Student: The target is glutathione S-transferase GstA from Enterobacteriaceae, with this sequence: MRSWRRKLQYIDESLQDKQWLNGHRFTIADGYLFTVLRWAYAVKLNMEGYRHIEAWMKHIAARPSVAAALEAEGLK

The starting design is an 84-residue minibinder: SEAEELVRLFRAIQELAAPLEPFLNDPKSVKRLRRLLRVAGKDSAEDGDPQERRLAERFIKGIDRAKDADDIDRILDEVIEELQ

Co-folded model of the target and the binder:
């Protein structure tokens, strides 16, 4: 649990000046992390305080392809 | 390099996912994971250069065959190995 939150903090700080994880383009890393973090919300882990992750998740959810996939699974 | 950054990102993501897998390794959760990952793979293939496109297409092919989260983790291990 502590190690997990430390990794989240690291990712949150690294996203401060980036739209995507590598800073340049949307990659499969973005899709995988997005899905993993949606799982974390589903099991009610405390995700408060990771503002850059929150913004990054909104950007991914706004992609037309992702929005369609979320709707198809009933997950809006 | 970009490949080295992707390897570090994939490893970090695998580590974040590992504690959650026991809670989410049911068929419905796996189906949702596969759908989202397939979409991400297609987006990445469209935006990337030829090498990134080939990698994303291989990732999609593996995701289509995955039965559970362990299969997806194995596919990511293969992707990481190709980047190294």
């Amino acid at each position: 649990m502590r190690s997990w939150r430390r990794k989240l903090q690291y990712i949150d700080e690294s996203l401060q000046d980036k739209q995507w994880l590598n800073g340049h383009r949307f990659t499969i890393a973005d899709g995988y992390l997005f899905t993993v973090l949606r799982w974390a919300y589903a099991v009610k882990l405390n995700m408060e305080g990771y503002r850059h992750i929150e913004a990054w998740m909104k950007h991914i959810a706004a992609r037309p392809s992702v929005a369609a996939a979320l709707e198809a699974e009933g997950l809006k | 390099s970009e490949a080295e950054e992707l390897v570090r990102l994939f490893r970090a993501i695998q580590e974040l996912a590992a504690p959650l897998e026991p809670f989410l390794n049911d068929p419905k959760s796996v189906k949702r994971l596969r759908r989202l990952l397939r979409v991400a793979g297609k987006d990445s293939a469209e935006d990337g250069d030829p090498q990134e496109r080939r990698l994303a297409e291989r990732f999609i092919k593996g995701i289509d065959r995955a039965k559970d989260a362990d299969d997806i983790d194995r596919i990511l291990d293969e992707v990481i190995e190709e980047l190294q």

How does it sit on the target?

Tutor: Mainly through helices 1 and 3. In helix 1, I13 rests on target A29, Y32 and L33, and L16 on target W4, K7 and L8. Loop residue L20 meets target V36, W39 and A40. Helix 3 adds a hydrophobic face, while its D43 and D47 form salt bridges with target R63. All structures and effects here come from comparing computer predictions, not from measurements.

Student: What does E5D do?

Tutor: Binder E5, in helix 1, has no stable contact with the target. The mutation is predicted to be harmless. Aspartate makes no contact either, so shortening the acid probably changes little.

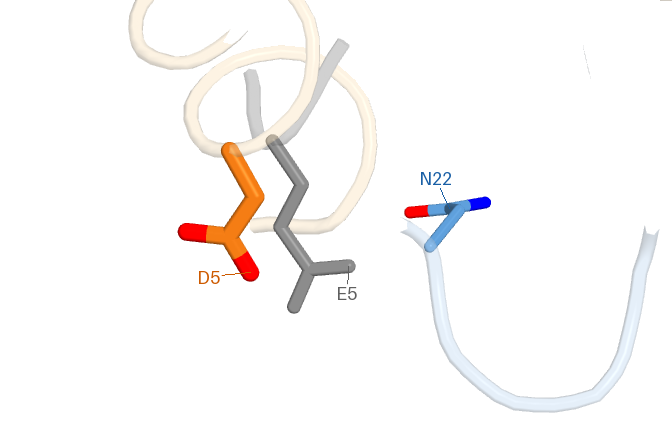
E5D near target N22, with the old side chain gray, the new one orange and target residues blue. Dashes in these pictures mark polar contacts in a single prediction; the text follows the consensus of the predictions, so the two can differ.

Student: What about L16R, V39L and E52D together?

Tutor: Binder L16 lies on target W4, K7 and L8, V39 touches target S65 and V66, and E52 pairs with target R25. The predicted loss is large. The mutant cannot be placed reliably, so there are no new contacts to read. Arginine in a greasy patch beside target K7 is a plausible cause, but either other mutation could contribute.

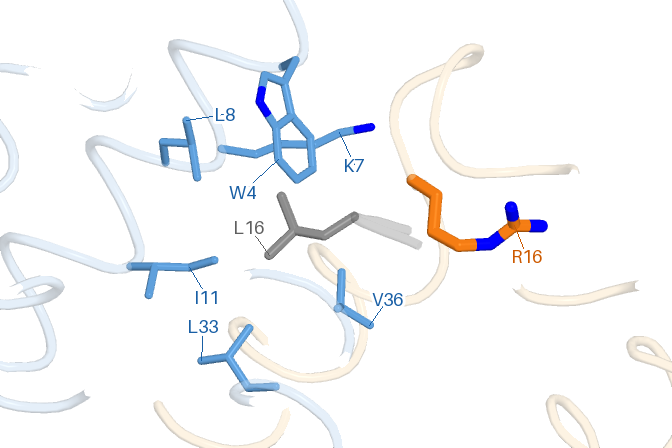
L16R with target W4, K7, L8, I11, L33 and V36.

Student: And E5L?

Tutor: This makes the same unengaged glutamate hydrophobic, and the predicted effect is neutral. Leucine reaches target N22, while binder L33 loses target Y32. A nonpolar touch on a polar loop residue may be worth little.

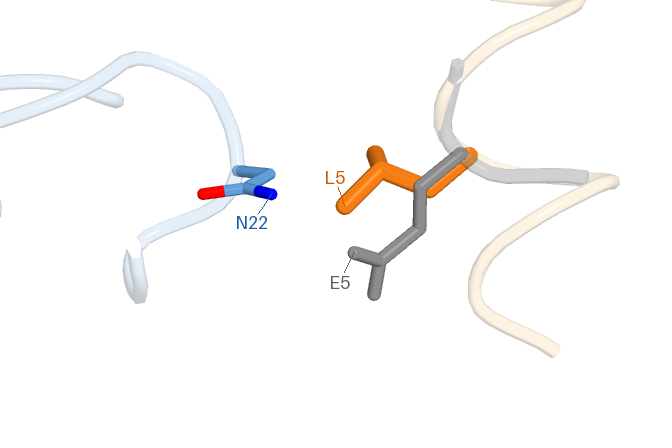
E5L beside target N22.

Student: How do E2Q, F10I and E15V fare?

Tutor: All are in helix 1: E2 grazes target H24 and R25, F10 covers target I28 and A29, and E15 forms a salt bridge with target K7. The mutant comes out level in the prediction. Q2 only brushes target H24, and I10 target A29. V15 touches target K7 without the charge pair, and binder A12 gains target I11. Either the lost contacts matter little or the changes offset one another.

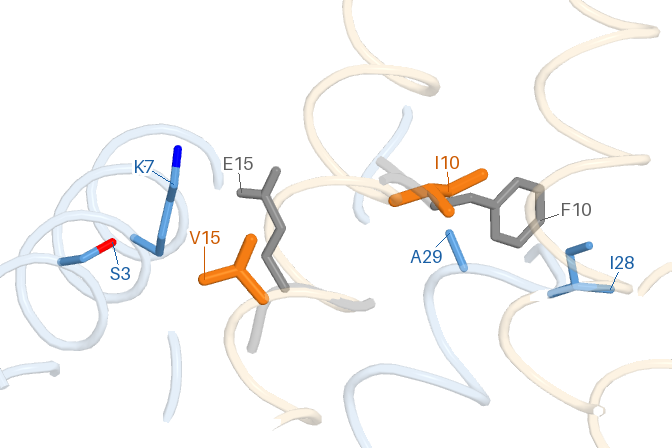
E15V and F10I with target S3, K7, I28 and A29.

Student: What happens with D43E?

Tutor: Binder D43, in helix 3, touches target F26, pairs with R63 and hydrogen-bonds to S65. The prediction is essentially unchanged. Glutamate keeps all those partners, so the site seems to accept either length of acid.

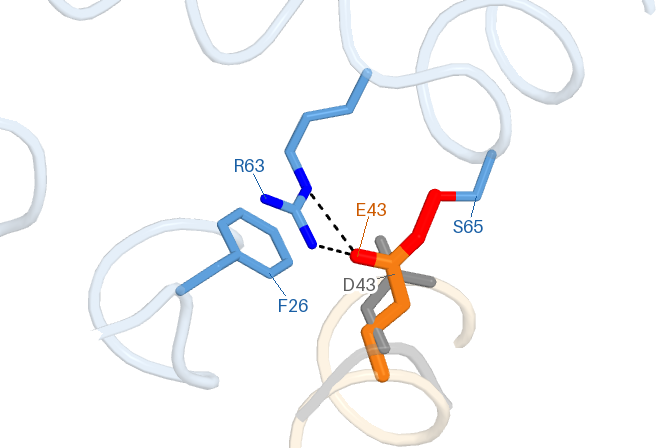
D43E with target F26, R63 and S65.

Student: And R32S?

Tutor: Binder R32, also in helix 3, lies against target E73 and L75. Serine is predicted to be harmless. It hydrogen-bonds to target E73 but lets go of L75, and binder L33 and L36 lose target Y32 and T35, respectively. The new bond may compensate for the reduced packing.

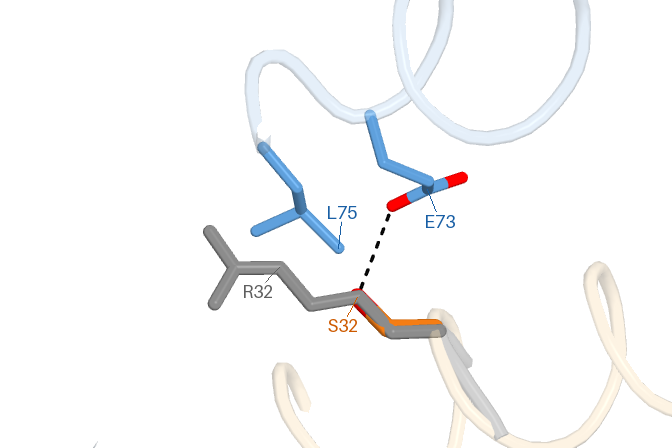
R32S with target E73 and L75.

Student: What does E2D change?

Tutor: Binder E2 only skims target H24 and R25, and the predicted effect is neutral. Aspartate has no lasting contact, but there was probably little to lose.

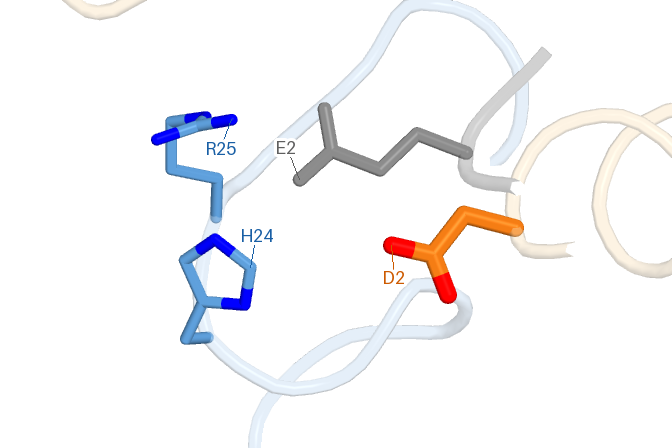
E2D near target H24 and R25.

Student: What about L76I?

Tutor: Binder L76 reaches from helix 5 to target Y32. The predicted effect is positive, and this mutant becomes the parent sequence. Isoleucine still touches that tyrosine, and binder F10 and Q14 now join it as L33 withdraws. Binder I13 also gains target V36. Branching closer to the backbone may let helix 1 settle more snugly around the ring.

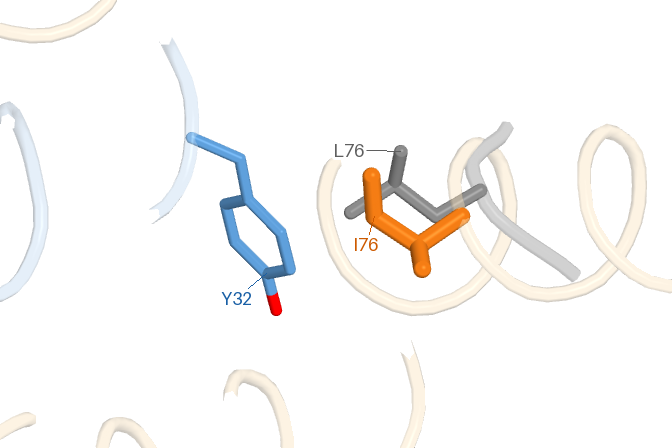
L76I against target Y32.

Student: And D70E on that parent sequence?

Tutor: Binder D70 is in helix 5 too, but has no target partner. The mutant ties in the prediction. Glutamate also stays clear of the target, which probably explains the tie.

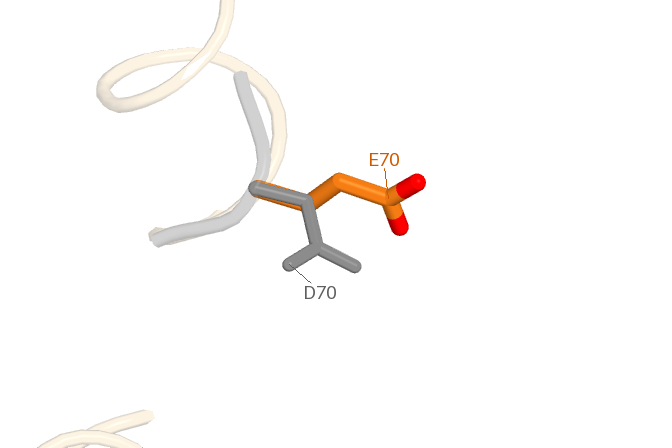
D70E, with no target residue near enough to draw.

Student: How does L6M do?

Tutor: Binder L6, in helix 1, just brushes target A29. Methionine brings a predicted gain and joins L76I in the parent sequence. It rests against target N22, and binder L9 picks up target Y10. The longer, flexible side chain probably reaches a loop surface that leucine fits less well.

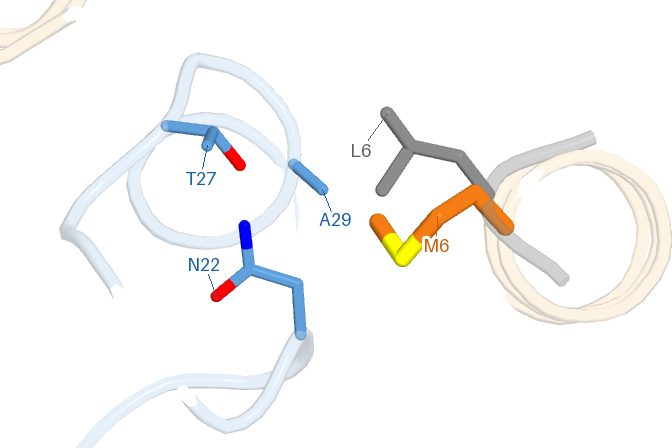
L6M with target N22, T27 and A29.

Student: What does D47E do?

Tutor: Binder D47, in helix 3, forms a salt bridge with target R63. The mutant comes out ahead in the prediction, so E47 is carried forward. The bridge persists, while binder D43 stops packing against that arginine but keeps its charge pairing. Extra reach may improve the geometry, though the contacts alone don't explain the gain.

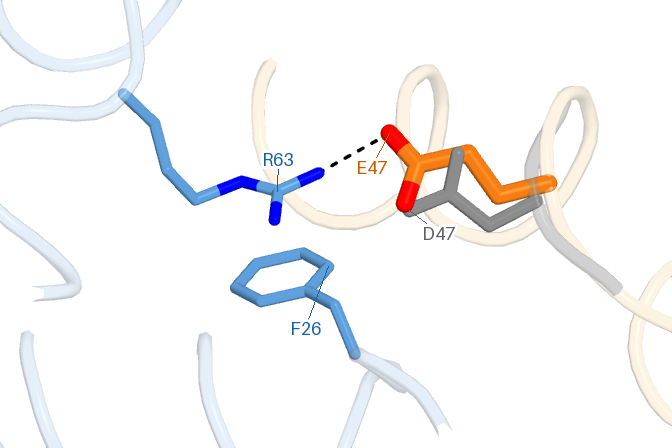
D47E with target F26 and R63.

Student: What about E5R?

Tutor: In the current parent sequence, binder E5 pairs with target K18. Reversing the charge is predicted to be harmless. Arginine lies against that like-charged lysine, but also hydrogen-bonds to the backbone of target L21, which may offset the repulsion.

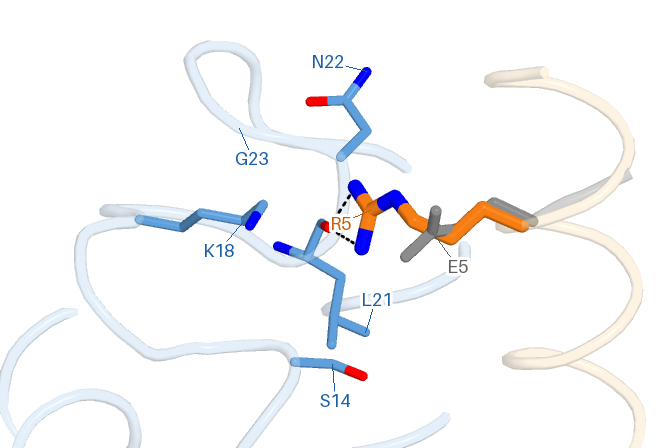
E5R with target S14, K18, L21, N22 and G23.

Student: And F10Y?

Tutor: Binder F10 now contacts target I28, A29 and Y32. There is no clear predicted gain or loss. Tyrosine adds a hydrogen bond to the backbone of target A29 and gives up Y32, apparently an even trade.

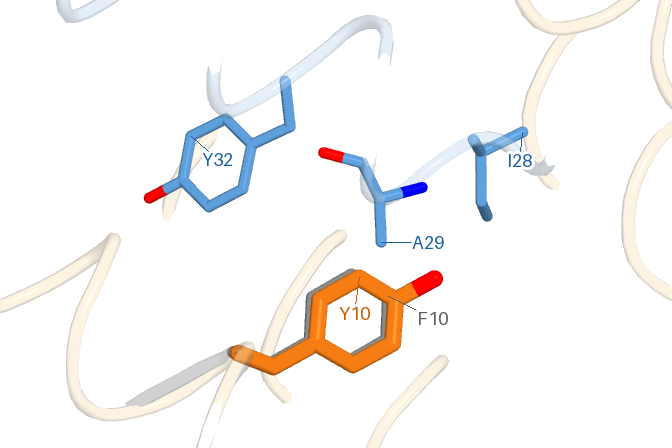
F10Y with target I28, A29 and Y32.

Student: What happens with E15V, A17Y and A40S?

Tutor: Binder E15 pairs with target K7, A17 touches target V36, and A40, in helix 3, meets target F26 and G31. The combined predicted effect is neutral. Each new residue keeps those neighbours, although the salt bridge goes. Binder L20 gains target V36, binder V39 shifts from target V66 to A69, and binder L16 loses target I11. The interface seems to absorb the changes through small rearrangements.

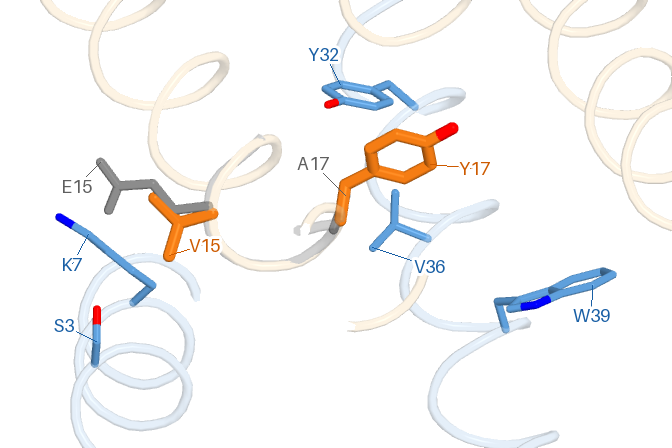
E15V and A17Y with target K7, Y32, V36 and W39.

Student: What about E21A?

Tutor: Binder E21, in helix 2, has no regular contact with the target. Alanine comes out even in the prediction. It merely grazes target W39, probably too lightly to matter.

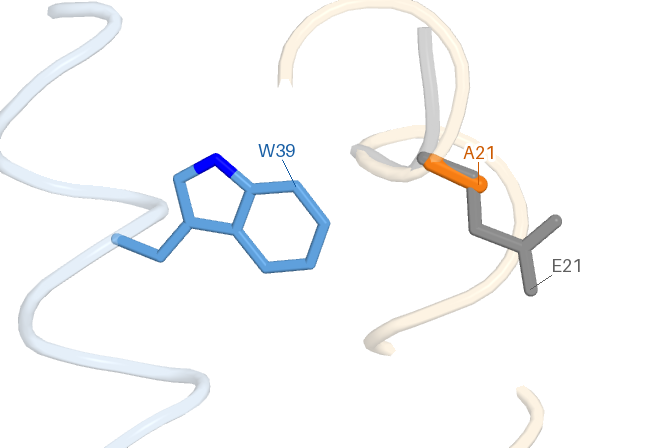
E21A near target W39.

Student: And L20R?

Tutor: Binder L20 sits in the loop after helix 1, against target W39 and A40. This mutation is predicted to be harmful. Arginine finds no stable partner, and binder P19 loses target W4, although binder F23 gains target W39. A charged side chain probably cannot replace leucine on this hydrophobic surface.

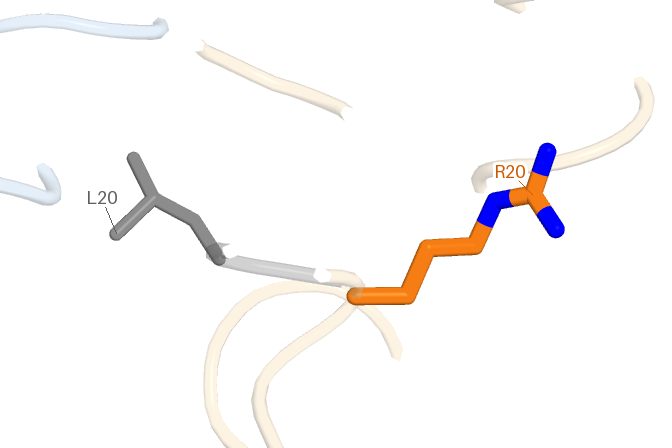
L20R, with the old binder overlaid on the new pose and no target residue near enough to draw.

Student: How do L20Q, L37I and F59Q fare together?

Tutor: Binder L20 again starts on target W39 and A40, with L37 on target Y32 and F59, from helix 4, on target I28. The mutant falls behind in the prediction. Q20 keeps only target W39, I37 touches target I28 as well as Y32, and Q59 stays on target I28. Some packing appears elsewhere, but binder F10 loses target I28 and Y32, and binder E5 its salt bridge. A polar residue at position 20 is a reasonable suspect given L20R, though its share isn't isolated.

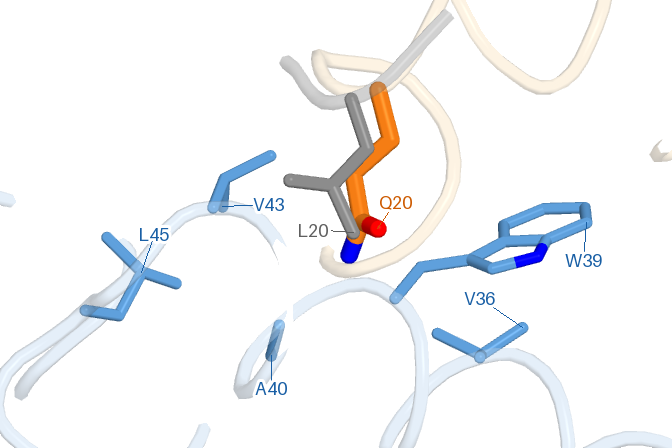
L20Q with target V36, W39, A40, V43 and L45.

Student: What does E2R do?

Tutor: Binder E2 now lightly touches target N22 and H24. The predicted effect is negligible. Arginine lies along target N22 and hydrogen-bonds to its backbone, but a bond at the rim may gain little over bonding to water.

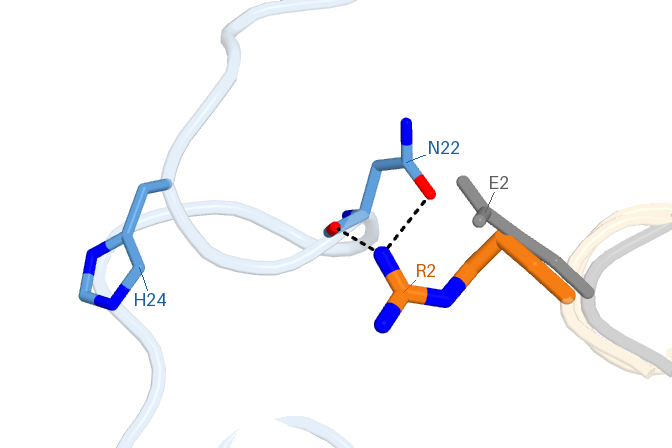
E2R with target N22 and H24.

Student: And A12I, L36M and F59H?

Tutor: Binder A12, in helix 1, touches target Y10. L36, in helix 3, meets target F34 and L70, and F59 rests on target I28. Together the mutations are predicted to be helpful, and all are kept. I12 spans target K7, Y10 and I11, M36 fits against target G31, F34 and V66, and H59 hardly reaches target I28. Binder E5 and R8 now hydrogen-bond to target Y10, while E5 loses target K18, F10 loses target Y32, and I13 loses target V36. Fuller hydrophobic packing at 12 and 36 could explain the gain, but no single mutation can take the credit.

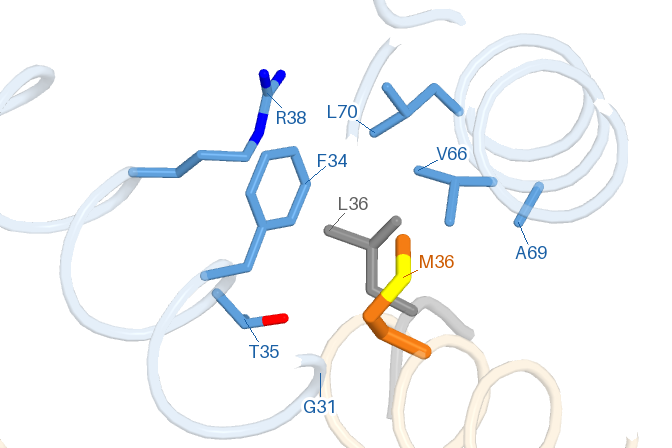
L36M with target G31, F34, T35, V66 and L70.

Student: Which design is best overall?

Tutor: The one carrying L6M, A12I, L36M, D47E, F59H and L76I. It comes out far ahead of the start in the prediction, with a confidently modelled interface. Its sequence is: SEAEEMVRLFRIIQELAAPLEPFLNDPKSVKRLRRMLRVAGKDSAEEGDPQERRLAERHIKGIDRAKDADDIDRIIDEVIEELQ

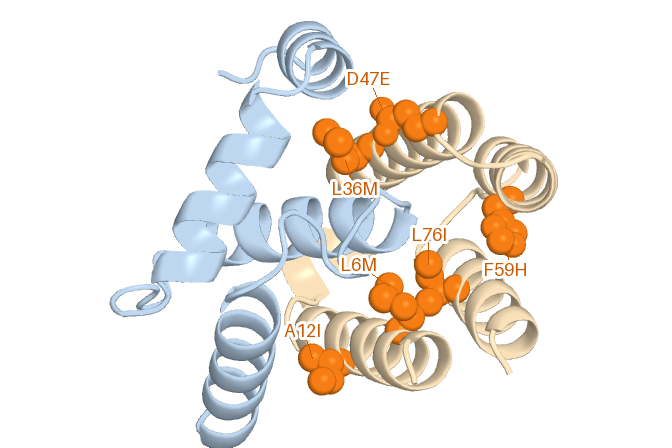
The final complex, with the target pale blue, the binder pale orange and side chains that differ from the start as orange spheres.

Student: So what does this target want from a binder?

Tutor: The predictions favor a broad hydrophobic face with charge pairs at its edge. Binder I13, L33, L37 and I76 surround target Y32, binder L20, F23 and L24 cover target W39, and binder L16 lies on target W4 and L8. Modest changes of shape are individually favored: isoleucine at 76, methionine at 6 beside target N22, and glutamate at 47 opposite target R63. Isoleucine at 12, methionine at 36 and histidine at 59 are favored as a set.

Either acid suits binder position 43, and positions 2, 5, 21 and 70 tolerate the replacements tried. Extra hydrogen bonds at the rim do not by themselves bring a predicted gain. The predictions argue against arginine at 20 and, less certainly because other mutations accompany them, against glutamine at 20 and arginine at 16. They favor keeping both positions hydrophobic.